Side-chain replacements in a minibinder against a thioredoxin-dependent peroxiredoxin

The binder covers a surface of the target, a thioredoxin-dependent peroxiredoxin, made up of the start of a helix, neighbouring loops, and a pair of strands joined by a tyrosine-bearing turn. The binder has 92 residues and meets this surface mainly through its first two helices. All structures, and all gains, losses or ties in binding, are computed estimates rather than measurements.

Target sequence: MKNTQETIALPDFDVALVKNDIQSSVNLSTLIQDSGRGLVLYFYPKDNTQGCSVQAVDFSHLKEQFENKGYQIIGVSRDGVKSHQSFITKKSLDIPLISDPDEKLCQYFDVIKEKMMYGKTHLGVVRSTFVFDNSGQMTASYRNVKAKEHAEKLLETL

Starting binder sequence: FENIERIFRDITRKQRRLRRLKRRRQQQQNNDEDDEEIEELEDELLELKDDALEFVEFLIEEEEENGGGGSERLKELKRFKRELQYIVFPIL

A model of the two together, with the target as the first chain:
């Protein structure tokens, strides 16, 4: 996977965070500042698909190793809060998920692109991961990543 | 629905190729090229299924906005979604 070496500031707007059964409104810069941890922020197309489930389960399984290196993990998709709550329960995920149905966060990070499926196009989320240090500075950016083995490969870079 | 049928044909073709490669590995010699192709096909199948489901969901939402529930097109799209959901690749 290729680091595009972008520098995107965390947004000032709040996002809808789902952790276990609890929805909250959070600012990502404040979340980093309050925890003293960096952030792995990853974007995926859709809850409960096989690739997205593999990716989320892998991140959940490696959560403690990321935390030992000073990083928390949050996933983002355009699915609603109820979908995220179900996804977390069904896959026993230990990571929180951001609900972005209005695409505000997805557009801010420019992860929505035109996808073509046999002559018809739609706008879809390109699987991407952005890494922020504990000061809130972006230190790595990966676009168009594969779901399989992504979390393990990312951990090796930190 | 021609694009959806092409999706299923491409999934079937890649699965057949993958099964053939895994049988060769099980039977006799391993080579690095076969192992690389197996990994590539596994990645392609996961992404194709995820993209197909995202695409079918888009078509369902588009149809619900334009025609409301209960159309024959909407019924067929939901059937395709269920079929895609039940295809599980044994690559994990």
């Amino acid at each position: 996977m290729k680091n595009t070496q972008e520098t995107i500031a965390l947004p000032d707007f709040d996002v809808a965070l789902v952790k276990n059964d609890i929805q909250s409104s959070v600012n990502l810069s404040t979340l980093i500042q309050d925890s003293g941890r960096g952030l792995v922020l990853y974007f995926y197309p859709k809850d409960n698909t096989q690739g997205c489930s593999v990716q989320a389960v892998d991140f959940s399984h490696l959560k403690e190793q990321f935390e030992n290196k000073g990083y928390q993990i949050i996933g983002v998709s355009r699915d609603g809060v109820k979908s995220h709550q179900s996804f977390i329960t069904k896959k026993s995920l230990d990571i929180p998920l951001i609900s972005d149905p209005d695409e505000k966060l997805c557009q801010y990070f420019d992860v929505i692109k035109e996808k073509m499926m046999y002559g018809k196009t739609h706008l879809g989320v390109v699987r991407s991961t952005f890494v922020f240090d504990n000061s809130g500075q972006m230190t790595a950016s990966y676009r168009n990543v594969k779901a399989k083995e992504h979390a393990e490969k990312l951990l090796e870079t930190l | 629905f021609e694009n959806i049928e092409r999706i299923f044909r491409d999934i079937t073709r890649k699965q057949r190729r993958l099964r053939r490669l895994k049988r060769r590995r099980q039977q006799q010699q391993n080579n690095d090229e076969d192992d690389e192709e197996i990994e590539e096909l596994e990645d392609e199948l996961l992404e194709l299924k995820d993209d197909a489901l995202e695409f079918v969901e888009f078509l369902i939402e588009e149809e619900e906005e334009n025609g409301g529930g209960g159309s024959e097109r909407l019924k067929e799209l939901k059937r395709f979604k269920r079929e895609l959901q039940y295809i599980v690749f044994p690559i994990l």

Target residues appear in three-letter form (Tyr118), while binder residues are spelled out (leucine 46). Each variant is built on the running best and compared with it, and its replacements are kept only if it takes over that role.

The first variant changes leucine 46 to serine and glutamate 54 to glutamine in the second helix, and phenylalanine 89 to threonine in the terminal loop. The leucine rests on Gln50 and Gly51, the glutamate pairs with Arg78 and Lys115, and the phenylalanine touches Gln50. The computed call on binding is unfavorable. No reliable docked arrangement emerges, perhaps because two hydrophobic contacts around Gln50 go at once.

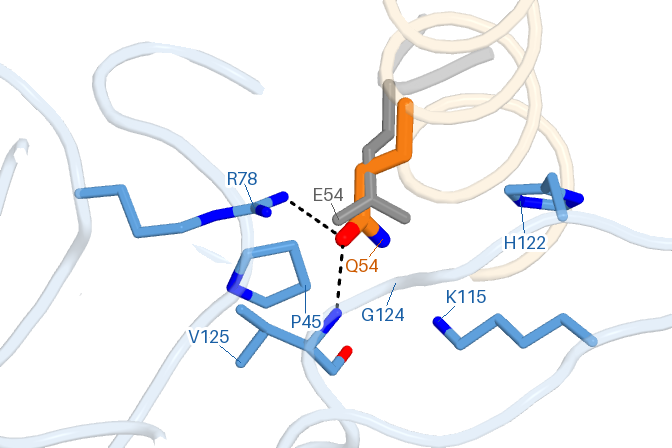
Glutamate 54 to glutamine near Arg78, Lys115 and His122, with the old side chain gray, the new one orange and target residues blue. These views use one predicted model apiece and draw its polar contacts as dashes; the text goes by what most predictions agree on, which may be fewer bonds.

The next changes glutamate 39 to phenylalanine, aspartate 43 to glutamine and isoleucine 91 to leucine. Glutamate 39 lies near the like-charged Glu149, the aspartate pairs with Lys146, and the isoleucine grazes Lys148. With these replacements, predicted binding appears enhanced, and all are kept. The phenylalanine lies against Lys148 and Glu149, the glutamine against Lys146 and Lys148, and leucine 91 makes no lasting contact. Relief of charge repulsion plausibly contributes.

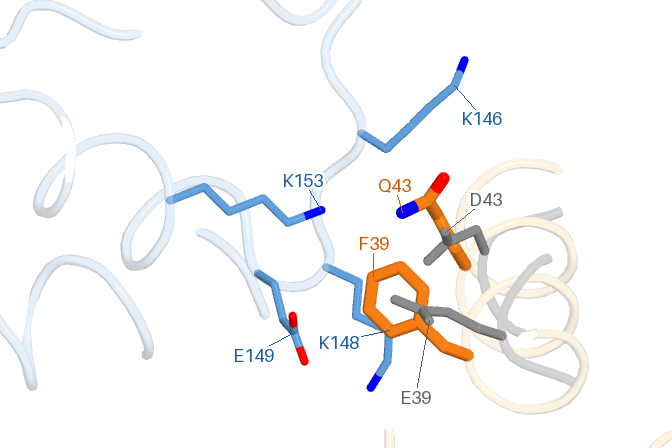
Glutamate 39 to phenylalanine and aspartate 43 to glutamine, with Lys146, Lys148 and Glu149.

Phenylalanine 58 to histidine, at a contact with His122, is combined with leucine 92 to serine, at the chain end that brushes Gln50 and Val54. Binding is expected to get stronger, and both carry forward. The histidine still meets His122, the serine is free, and contact with Lys120 shifts from leucine 59 and glutamate 62 to asparagine 3. These contacts do not explain the gain.

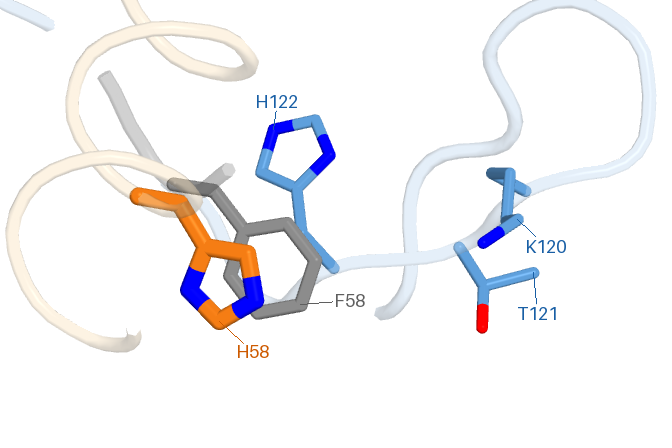
Phenylalanine 58 to histidine, with Lys120, Thr121 and His122.

Another variant changes asparagine 3 to methionine, phenylalanine 39 to glutamate and lysine 49 to leucine. The asparagine, in the first helix, touches Tyr118 and Lys120, the phenylalanine covers Lys148 and Glu149, and the lysine hydrogen-bonds to Gln50. The prediction is unfavorable. Methionine retains only Tyr118, leucine loses the hydrogen bond, and glutamate pairs with Lys148 but again faces Glu149, a repulsion that may share the blame.

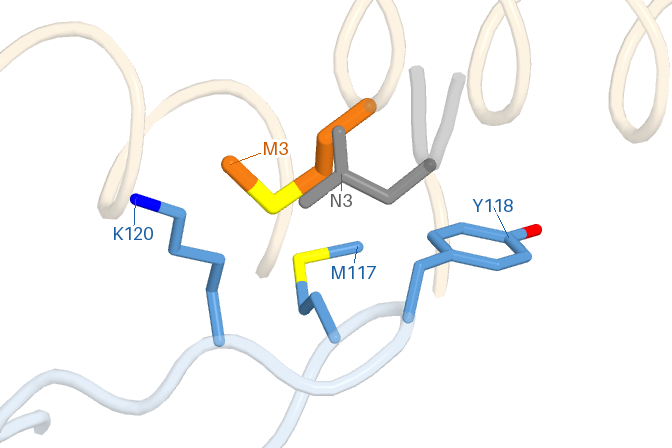
Asparagine 3 to methionine, with Met117, Tyr118 and Lys120.

Arginine 6 to lysine and isoleucine 7 to valine alter two residues lying against Tyr118, the isoleucine also reaching Met117. In their presence, modelled binding appears diminished. Both keep their partners, although aspartate 51 loses touch with Met117. The smaller side chains may cover the turn less completely.

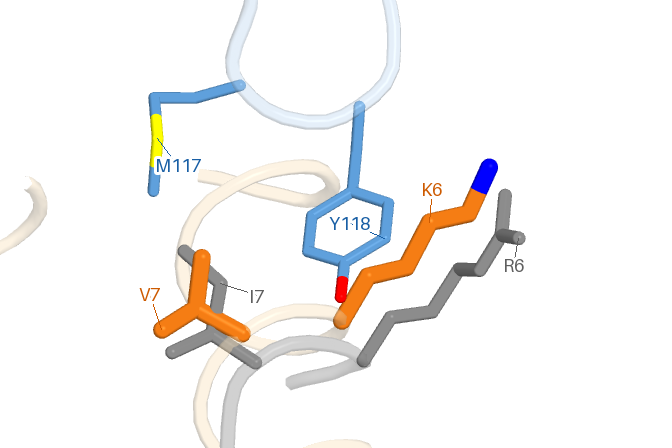
Arginine 6 to lysine and isoleucine 7 to valine, with Met117 and Tyr118.

Isoleucine 7 to methionine comes with leucine 48 to isoleucine and aspartate 50 to isoleucine. The first two sit by Met117 and Tyr118, the leucine only marginally, while the aspartate pairs with Arg127 and hydrogen-bonds to Thr49 and the backbone of Gly51 and Cys52. Binding is predicted to weaken. Methionine keeps both partners, but isoleucine 50 merely leans on Pro45 and Thr49. Carboxylates suit the exposed backbone amides at a helix start, so losing this one is the probable cost.

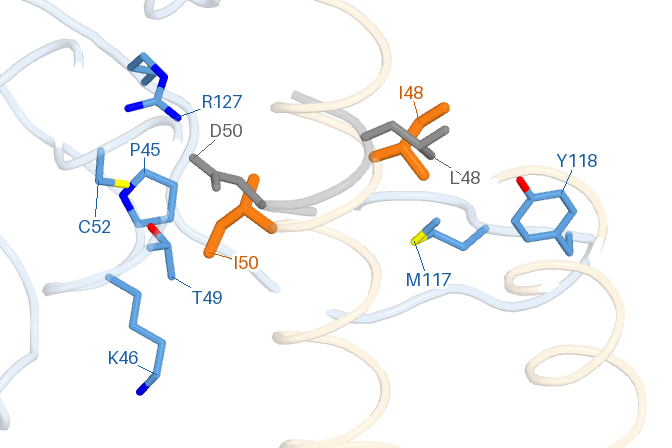
Leucine 48 to isoleucine and aspartate 50 to isoleucine, with Thr49, Cys52, Met117 and Arg127.

Arginine 6 to methionine, beside Tyr118, is evaluated with phenylalanine 39 to leucine, beside Lys148 and Glu149. The computed call is favorable, and both join the running best. Each keeps its partners, while glutamine 43 gains a hydrogen bond to the Lys148 backbone and leucine 46 reaches that residue too. The smaller leucine may let the helix settle closer, and methionine suits an aromatic neighbour.

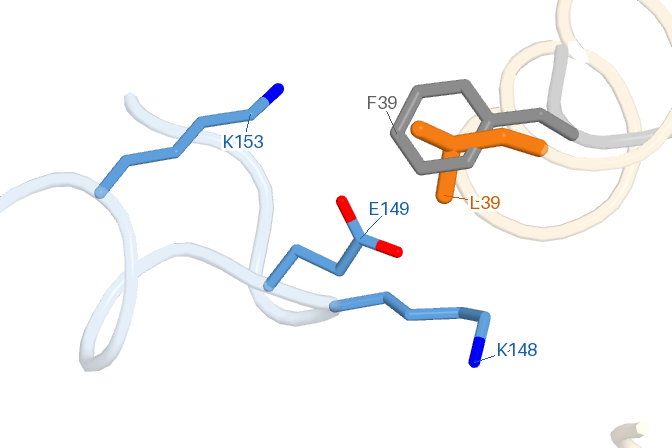
Phenylalanine 39 to leucine, with Lys148, Glu149 and Lys153.

Methionine 6 to glutamine revisits the Tyr118 contact, alongside glutamate 47 to lysine, where the glutamate pairs with Arg127, touches Lys146 and hydrogen-bonds to the Ala147 backbone. Predicted binding appears greatly diminished. Glutamine still meets Tyr118, but the lysine finds no stable partner, presumably repelled by its basic surroundings.

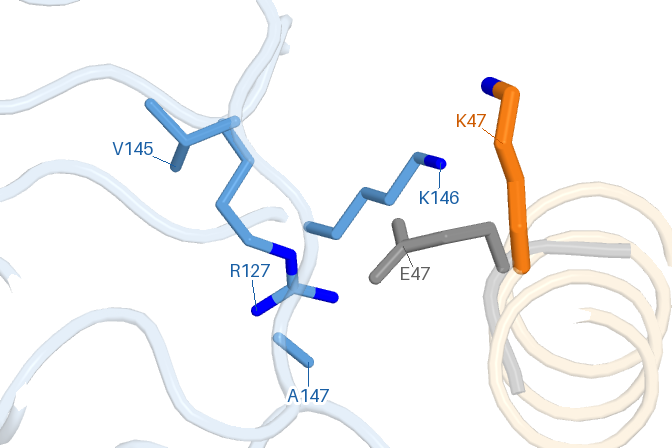
Glutamate 47 to lysine, with Arg127, Lys146 and Ala147.

Glutamine 43 to aspartate, at the contact with Lys146 and the Lys148 backbone, is paired with glutamate 54 to glutamine, amid Arg78, Lys115 and His122. The expected effect is much weaker binding. The aspartate loses the backbone hydrogen bond, and leucine 39 leaves Lys148 and Glu149. Glutamine 54 meets Pro45 and holds the Val125 backbone but forms no salt bridges. Loosening at both sites could account for the drop.

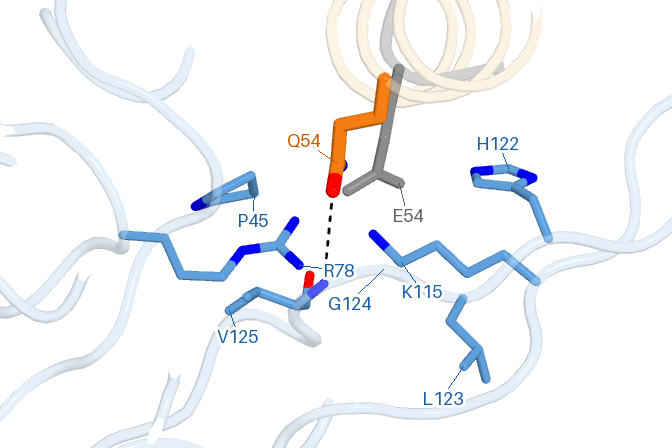
Glutamate 54 to glutamine, with Pro45, Arg78, Lys115 and Val125.

Aspartate 50 to arginine alters the partner of Thr49 and Arg127, while glutamate 57 to glutamine alters a glancing contact with Lys46. The prediction is strongly unfavorable. The binder cannot be placed with confidence, probably because a bulky cation is ill suited to the site beside Arg127.

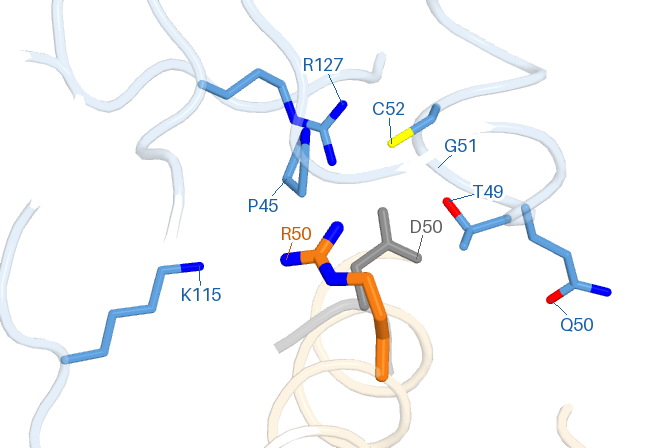
Aspartate 50 to arginine, with Thr49, Cys52 and Arg127.

Methionine 6 to valine, against Tyr118, accompanies leucine 46 to asparagine, against Gln50, Gly51 and Lys148. With these, modelled binding appears sharply diminished. No dependable complex results. Loss of the hydrophobic bridge at position 46 is a plausible cause, though both new residues are also poorer helix formers.

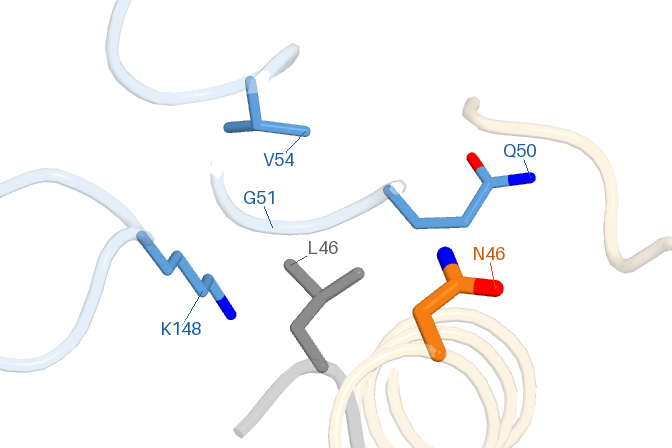
Leucine 46 to asparagine, with Gln50, Gly51 and Lys148.

Aspartate 51 to alanine and phenylalanine 55 to methionine face the strands, where the aspartate pairs with Lys115 and the ring spans Met117, Lys120 and His122. Binding is expected to become far weaker. Alanine touches only Met117, and methionine no longer reaches Lys120. The missing salt bridge, the missing ring or both may be responsible.

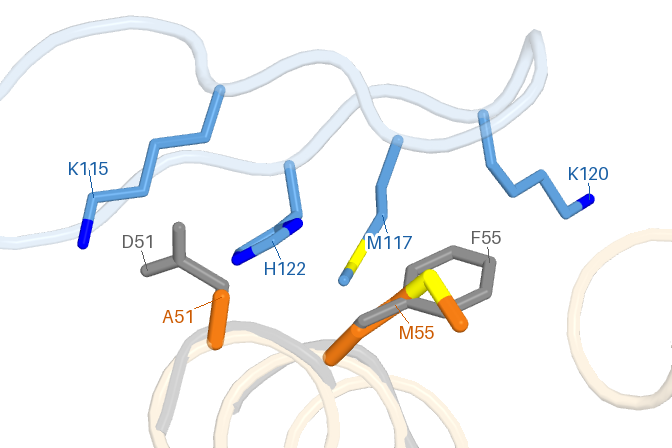
Aspartate 51 to alanine and phenylalanine 55 to methionine, with Lys115, Met117, Lys120 and His122.

A further variant changes aspartate 10 to glutamate, lysine 49 to glutamine and glutamate 54 to glutamine. The old residues bond to Tyr118, to Gln50, and to Arg78, Lys115 and His122, respectively. The computed call is favorable, and all three are retained. Glutamate 10 keeps its hydrogen bond, glutamine 49 only skims Gln50, and glutamine 54 hydrogen-bonds to Arg78 and the Val125 backbone. Leucine 59 and glutamate 62 regain Lys120. A charge at position 54 thus seems dispensable, suggesting that the earlier losses with this glutamine depended on its companions.

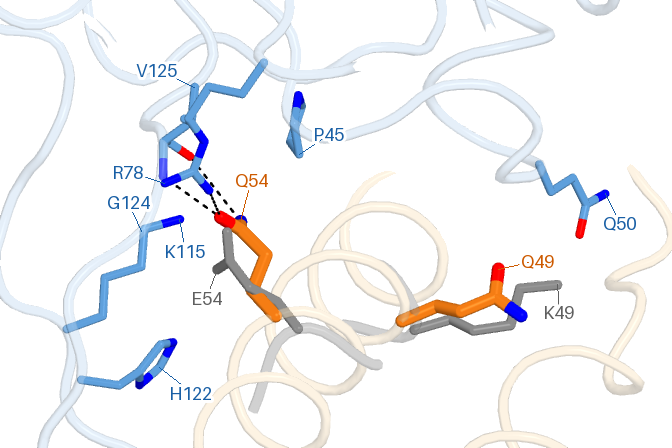
Lysine 49 to glutamine and glutamate 54 to glutamine, with Gln50, Arg78 and Val125.

Glutamate 10 to glutamine, at the Tyr118 hydrogen bond, joins leucine 39 to phenylalanine and leucine 46 to glutamine, both at contacts with Lys148. Predicted binding appears greatly diminished. Positions 10 and 39 keep their partners, but glutamine 46 touches only Gln50 and Gly51, and glutamine 43 loses its backbone bond. Since phenylalanine 39 was tolerated earlier, position 46 is the likelier cause.

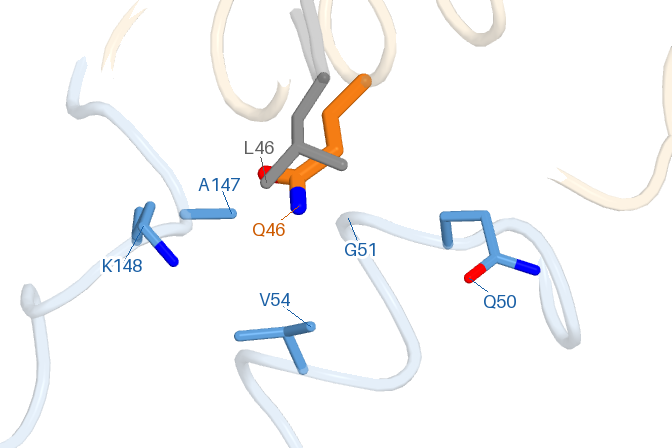
Leucine 46 to glutamine, with Gln50, Gly51 and Lys148.

Glutamate 44 to lysine alters a slight contact with Lys146, and glutamate 47 to glutamine alters the partner of Arg127 and Ala147. The modelled effect is weaker binding. The lysine has no steady partner, and the glutamine loses both salt bridge and backbone bond. An amide apparently cannot substitute for the acid here, although the added positive charge may also matter.

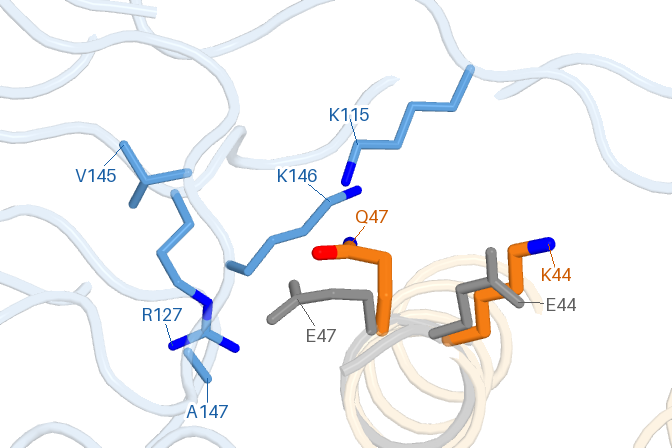
Glutamate 44 to lysine and glutamate 47 to glutamine, with Arg127, Lys146 and Ala147.

Isoleucine 7 to threonine, against Met117 and Tyr118, is combined with leucine 39 to glutamine, against Lys148 and Glu149, and leucine 46 to isoleucine, against Gln50, Gly51 and Lys148. The prediction is strongly unfavorable. Threonine loses Tyr118, glutamine disengages, isoleucine loses Gln50, and glutamate 47 parts from Arg127. Poorer hydrophobic fit at several sites seems the best explanation.

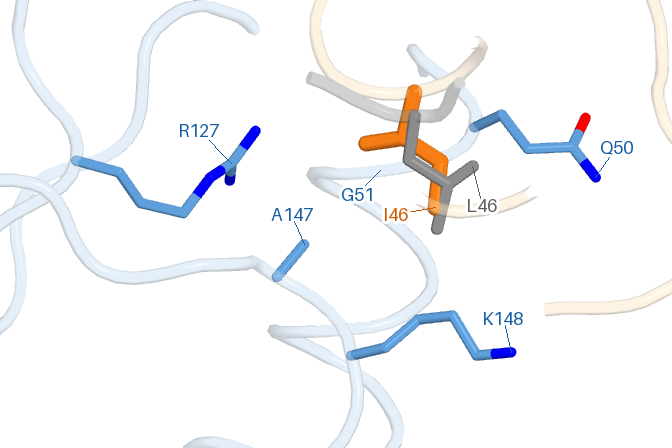
Leucine 46 to isoleucine, with Gln50, Gly51 and Lys148.

The best design overall is the variant that introduced glutamate 10, glutamine 49 and glutamine 54. It is predicted to bind far better than the starting design, with a confidently modelled interface.

Final binder sequence: FENIEMIFREITRKQRRLRRLKRRRQQQQNNDEDDEEILELEQELLELQDDALQFVEHLIEEEEENGGGGSERLKELKRFKRELQYIVFPLS

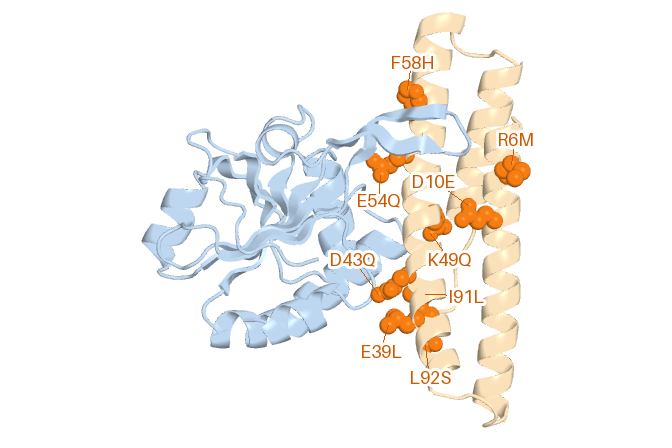
The whole final complex, with the target pale blue, the binder pale orange and side chains that differ from the start as orange spheres.

The predictions favor a second helix that offers acids to the target's basic residues: glutamate 47 and aspartate 50 for Arg127, and aspartate 51 for Lys115. Around these they favor leucine 46 between Gln50 and Lys148, a hydrophobic residue at 39, glutamine 43 for the Lys148 backbone, a hydrogen-bonding residue at 54 for Arg78 and Val125, and rings at 55 and 58 against His122. In the first helix, methionine 6 and isoleucine 7 cover the Tyr118 turn while an acid at 10 hydrogen-bonds to it. They disfavor positive or neutral residues at 47 and 50, polar or beta-branched residues at 46, an acid facing Glu149, and smaller side chains at 7. Because every variant combines replacements, each of these preferences remains an inference.